Engineer: The binder covers a surface of helices and loops, mixing hydrophobic and charged side chains, on the rhodanese domain of tRNA 2-selenouridine synthase from Chromohalobacter salexigens.

The target is: ALLERPLIDVRAPVEFARGALPGAVNLPLMDDAERHAVGIRYKEAGQGAAIALGERLVDGDLKARRVAAWRAFAERHPDAVIYCFRGGLRSRIAQQWLQEAGITLPRIQGGWKAMRQCVNAEIE

The starting 81-residue minibinder is: SFLELYQSIRGEYSHSELVEIHQEAFGAAILRKLLEARAEPDPERRAEMEANIRAAVNRFEDLMAAGDLEGMARAIDEARQ

Predicted structure:
């Protein structure tokens, strides 16, 4: 099932270090500084403003490099799955950017509930 | 230790954000334990490992319902062992 597939963790490096799914590789959408700035914006002005800031911070050549890293991994692991936990927004954006580049990968949706269901499926 | 991490960041995040951070760390530790159990060839030992995982998850959920972030942090550390 899910534990047997290659995983792309698109969270910031500090988040990855705090706890990541077994076997996941960290290919961040945003680095620690970018994620911090976007997080503040989210708290102050909501999701729309946070997305707009993120698009300004990760644009042009930087965006292309981030997408290329995901593409390279997906080419070696076409069964890969993207995840980010909290709300799923970053994994959804990464999925969208990959799709715009011609690669479709699924993503894990849901937080603790999805994790709990995975546990149930594996041992019940 | 995750307990030390929690203590260092508790002033930076809301309660709900801290719950999510704890959930992410615990889930990662438990899924690693699930992989270890699946690799265990002795079915009796494997059943013990699965029972321990089930108990750990149930206890974590009880701590979460109680709002006990410190208790959840200790549960994460236990799951990482």
């Amino acid at each position: 099932a899910l534990l047997e597939r290659p995983l792309i963790d698109v969270r910031a490096p500090v988040e990855f270090a705090r706890g990541a799914l077994p076997g996941a590789v960290n290919l961040p959408l945003m680095d620690d500084a970018e994620r911090h700035a976007v997080g503040i914006r989210y708290k102050e002005a909501g999701q729309g403003a946070a997305i707009a800031l993120g698009e300004r911070l990760v644009d042009g050549d930087l965006k292309a490099r981030r997408v290329a890293a995901w593409r390279a991994f997906a080419e070696r692991h076409p069964d890969a799955v993207i995840y980010c936990f909290r709300g799923g927004l970053r994994s959804r954006i990464a999925q969208q950017w990959l799709q715009e580049a011609g690669i479709t990968l699924p993503r894990i949706q849901g937080g603790w509930k999805a994790m709990r269901q995975c546990v149930n499926a594996e041992i019940e | 230790s995750f307990l030390e991490l929690y203590q260092s960041i508790r002033g930076e995040y809301s309660h709900s954000e801290l719950v999510e951070i704890h959930q992410e760390a615990f889930g990662a530790a438990i899924l690693r334990k699930l992989l270890e159990a699946r690799a265990e060839p002795d079915p009796e030992r494997r059943a013990e490992m699965e029972a321990n995982i089930r108990a750990a998850v149930n206890r974590f959920e009880d701590l979460m319902a109680a709002g006990d972030l410190e208790g959840m942090a200790r549960a994460i550390d236990e799951a990482r062992q």

Analyst: Binder helix 2 runs from target K43 and R86, past G19 and A20, to L3 and E122. Helix 3 meets target W112, R116 and I123. All structures and binding outcomes here are computed, with no experimental measurement behind them.

Engineer: What happens with the binder substitutions E4S, E48Q and I76V?

Analyst: They are predicted to stabilize the complex, making this variant the incumbent, the design that further substitutions build on. None of these positions keeps a target contact before or after, so contacts don't explain the gain.

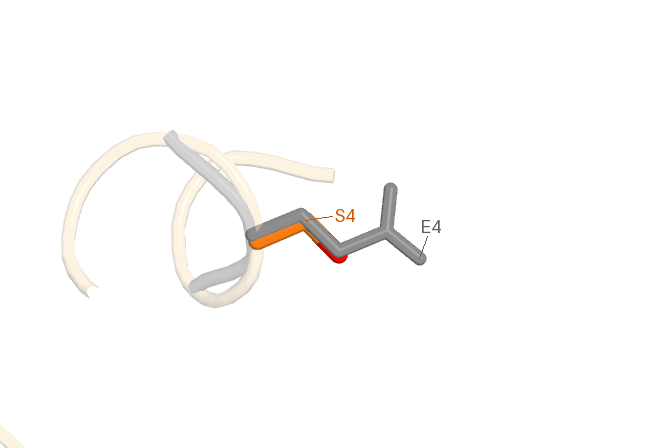
Binder E4S, with the old side chain gray and the new orange; target residues, blue in other close-ups, are too distant to appear. Throughout, dashed lines are the polar contacts of just the one model drawn; the text counts only contacts that most of the models share.

Engineer: And E20D with R54Q?

Analyst: Predicted binding is essentially unchanged, so the incumbent stays. The shorter D20 keeps the salt bridge to target R86. Q54 gives up arginine's packing and backbone hydrogen bond with target I123, which suggests those contacts are dispensable.

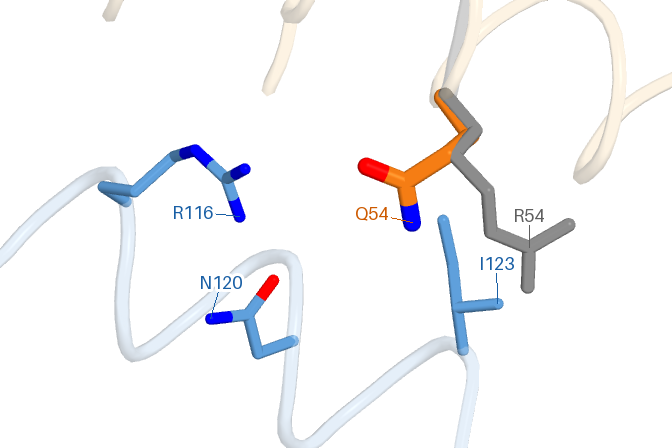
Binder R54Q beside target R116, N120 and I123.

Engineer: How do E50Y and N58Y fare?

Analyst: The pair is expected to enhance affinity, and both are kept. Where E50 only rested against target I123, Y50 lies against E122 too and hydrogen-bonds to it. Replacing an acid near another acid with a ring bearing a hydrogen-bond donor plausibly helps. Y58 loses asparagine's hydrogen bond to target R116, but neither substitution's effect is isolated.

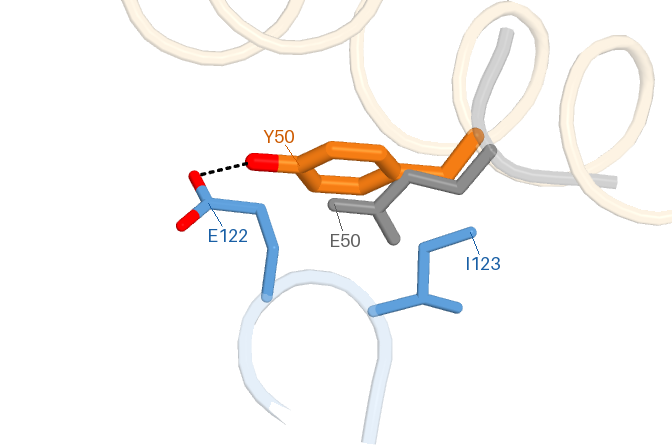
Binder E50Y with target E122 and I123.

Engineer: What about E17W and R38T?

Analyst: That variant is expected to be a much weaker binder. Binder R38 formed salt bridges with target E4 and E122, whereas the short, neutral threonine hardly reaches E122. Binder position 17 moves from grazing target K43 to lying against R86. The lost charge pairing is a likely cause, though tryptophan may contribute.

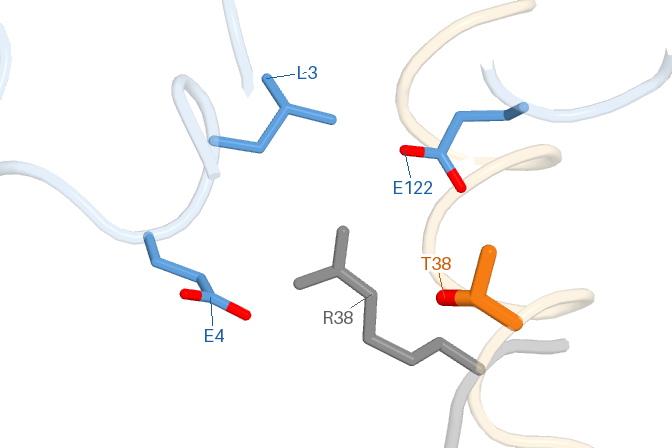
Binder R38T near target L3, E4 and E122.

Engineer: What comes of Y13H with G27I?

Analyst: They are predicted to weaken binding. H13 lacks tyrosine's hydrogen bond to target R18. Unlike glycine, I27 presses on target F85, W112, M115 and V119, but binder L31 loses target M115 and C118. The added bulk may displace existing packing.

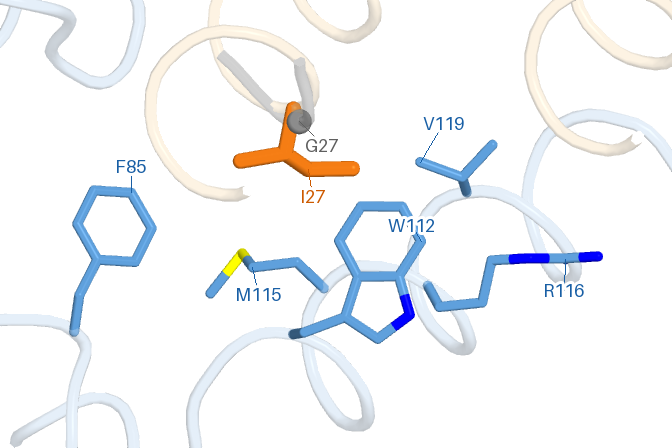
Binder G27I among target F85, W112, M115, R116 and V119.

Engineer: And Y13H with A28G?

Analyst: This variant scores above the incumbent and replaces it. The hydrogen bond to target R18 goes again, and G28 trades alanine's packing on target G19 and A20 for glancing contacts. Removing the methyl might let the helix settle against this loop, although the contacts show no clear gain. H13 is at least tolerated here.

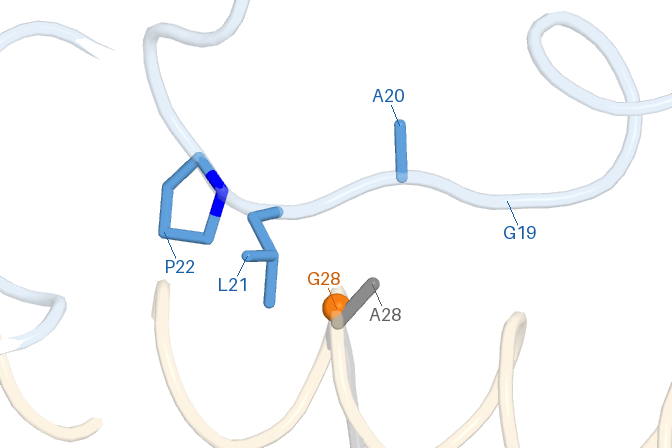
Binder A28G facing target G19, A20, L21 and P22.

Engineer: Where do G28M and Y50L lead?

Analyst: They are predicted to destabilize the complex severely. M28 adds packing on target G19, A20, L21 and F85, while binder E24 loses its salt bridge to target R86. L50 keeps none of tyrosine's contacts with target E122 and I123. Crowding at one site and a gap at the other could both matter.

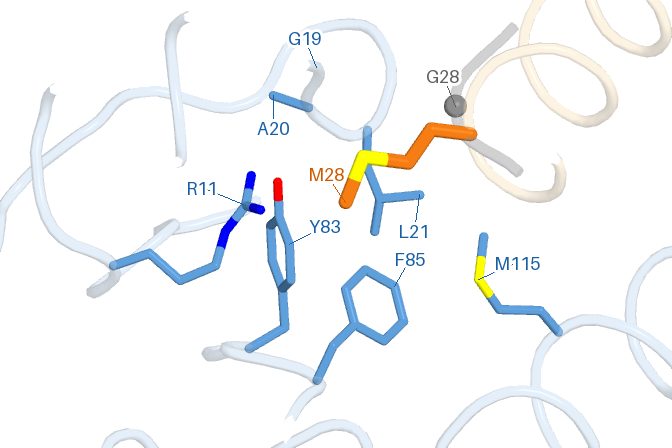
Binder G28M with target R11, G19, A20, L21, Y83, F85 and M115.

Engineer: How about E17L with G27I?

Analyst: Affinity is expected to fall. L17 exchanges a salt bridge with target K43 for packing on R86. I27 again gains contacts while binder L31 loses target M115 and C118. That repetition suggests isoleucine interferes with L31, one helical turn away.

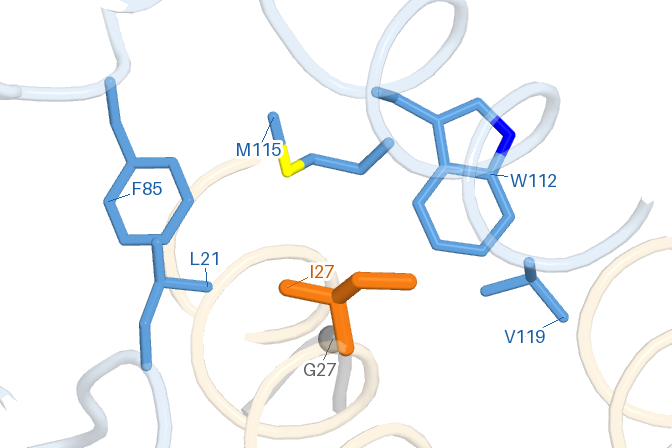
Binder G27I beside target L21, F85, W112, M115 and V119.

Engineer: What do L5Y, E17F and L34Y do?

Analyst: The variant scores far below the incumbent. Previously, binder L5 lay against target R18, E17 paired with target K43, and L34 nestled among target L3, V119, E122 and I123. The new placement is too uncertain for its contacts to explain the drop.

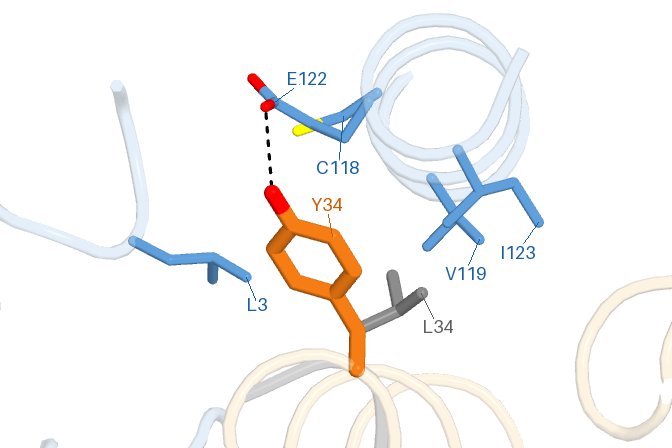
Binder L34Y with target L3, C118, V119, E122 and I123.

Engineer: And I30L plus F60W?

Analyst: Together they are expected to reduce affinity. L30 meets target W112 and V119, where isoleucine only brushed V119, and W60 rests on target W112 as phenylalanine did. These contacts leave the decline unexplained.

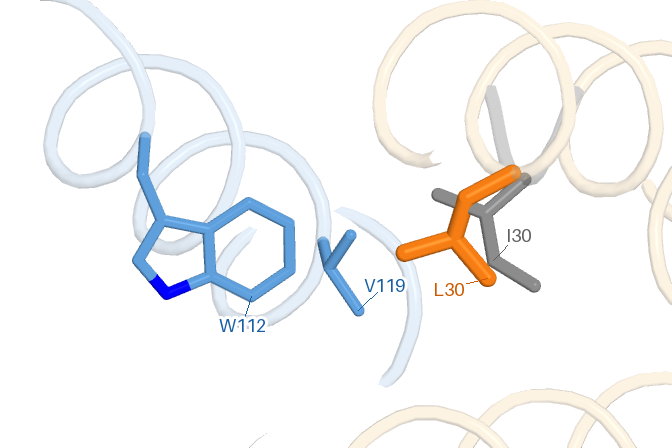
Binder I30L near target W112 and V119.

Engineer: What follows from L34P and R38M?

Analyst: Binding is predicted to weaken sharply. P34 loses leucine's contacts with target L3 and V119, and proline, lacking a backbone amide hydrogen, may distort helix 2. Neutral M38 forfeits the salt bridges to target E4 and E122, as threonine did.

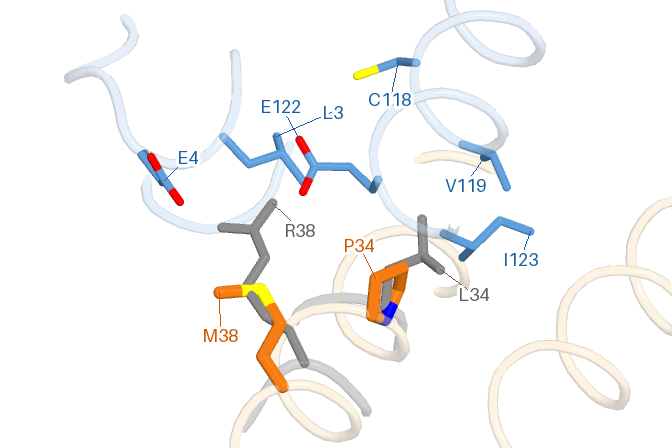
Binder L34P and R38M with target L3, E4, C118, V119, E122 and I123.

Engineer: How do L5Y, A25Q and Y58Q compare?

Analyst: They score below the incumbent. Y5 retains packing on target R18, Q25 skims the target much as alanine did, and Q58 loses a faint contact with target R116. Binder E20 also loses its salt bridge to target R86, a possible cost that can't be assigned to one substitution.

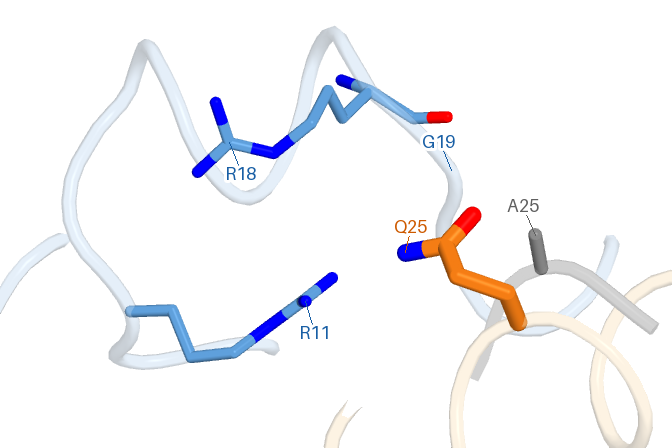
Binder A25Q beside target R11, R18 and G19.

Engineer: What about L31W with L34V?

Analyst: A weaker binder is expected. W31 keeps leucine's partners and adds target L2 and L21, but the shorter V34 lets go of target V119 and I123. Binder Y50 also loses its hydrogen bond to target E122. The extra aromatic surface apparently fails to compensate, or is itself a poor fit.

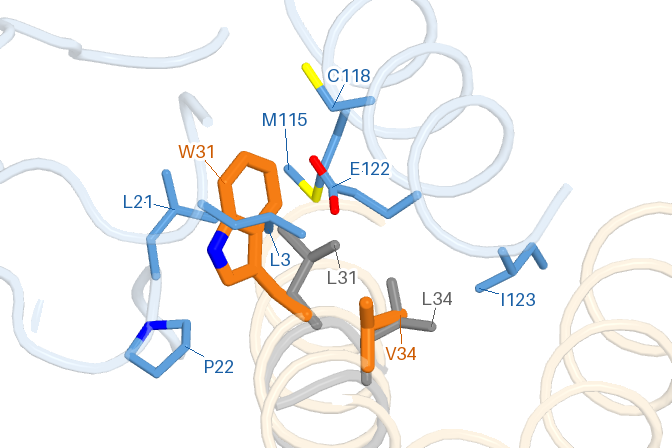
Binder L31W and L34V among target L3, L21, P22, M115, C118, E122 and I123.

Engineer: And G28L with R80Q?

Analyst: The prediction is a greatly destabilized complex. Q80 preserves arginine's hydrogen bond to the backbone of target R18. L28 pushes against target L21 and F85, binder L31 loses target P22, and binder E24 ends up near the like-charged target E15. As with methionine, the inference is that position 28 has little room.

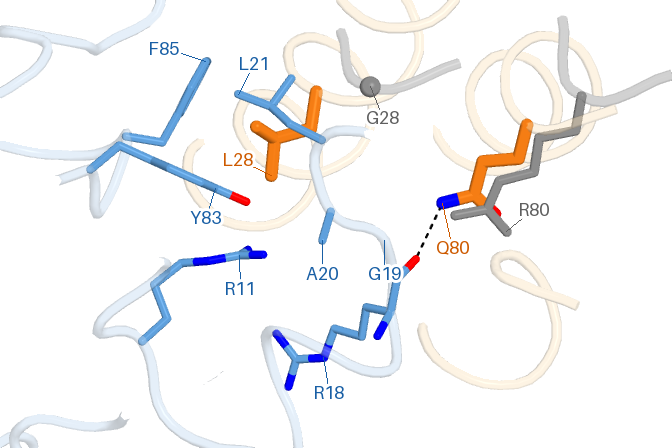
Binder G28L and R80Q with target R11, R18, G19, A20, L21, Y83 and F85.

Engineer: What is the effect of A25L and Y50F?

Analyst: They are expected to reduce affinity substantially. F50 still touches target I123 but, without the hydroxyl, loses the hydrogen bond to E122, along with the packing there. L25 sits more firmly than alanine on target R18 and G19, while binder E24 loses its salt bridge to target R11. Either substitution could be responsible.

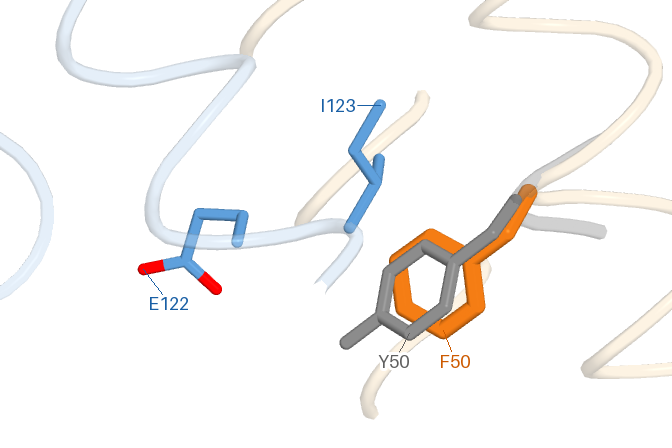
Binder Y50F beside target E122 and I123.

Engineer: How do L5F and I53P fare?

Analyst: This variant scores far below the incumbent. F5 lies against target R18 as leucine did. Binder position 53 has no lasting target contact either way, but proline may disrupt helix 3, consistent with nearby Y50 losing its hydrogen bond to target E122.

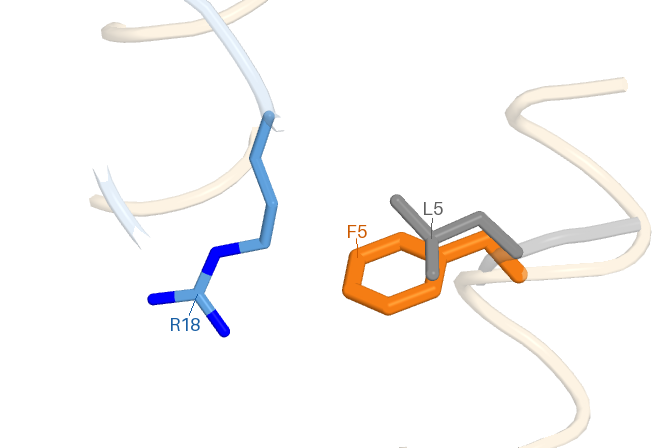
Binder L5F next to target R18.

Engineer: Which design comes out best overall?

Analyst: The incumbent carrying E4S, Y13H, A28G, E48Q, E50Y, N58Y and I76V. It is expected to be a much stronger binder than the start, and its interface is confidently modelled.

Its sequence is: SFLSLYQSIRGEHSHSELVEIHQEAFGGAILRKLLEARAEPDPERRAQMYANIRAAVYRFEDLMAAGDLEGMARAVDEARQ

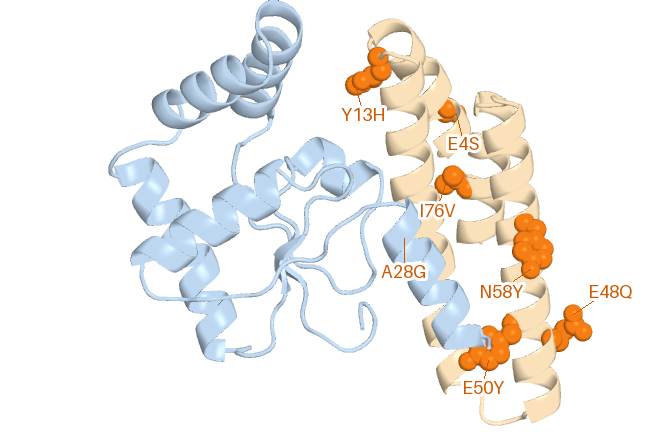
The whole final complex, with the target pale blue, the binder pale orange and side chains that differ from the start as orange spheres.

Engineer: So what does this target want from a binder?

Analyst: The predictions favor a hydrophobic centre flanked by complementary charges, though grouped substitutions make individual preferences tentative. Binder leucines 31, 34 and 35 cover the patch around target L3, P22, M115 and V119, while binder F26, F60 and M64 surround target W112.

At one end, they favor binder R38 pairing with target E4 and E122, and binder Y50 offering both a ring and a hydroxyl to E122. Elsewhere, binder acids at 17, 20, 24 and 61 meet the basic target residues K43, R86, R11 and R116.

Where helix 2 passes close to the target, they favor glycine at binder positions 27 and 28. The things to avoid are bulk at those sites, proline within the helices, and trading the charges at binder 17 or 38 for neutral side chains. A larger residue that gains contacts of its own often comes with losses for its neighbors, so the whole interface needs checking.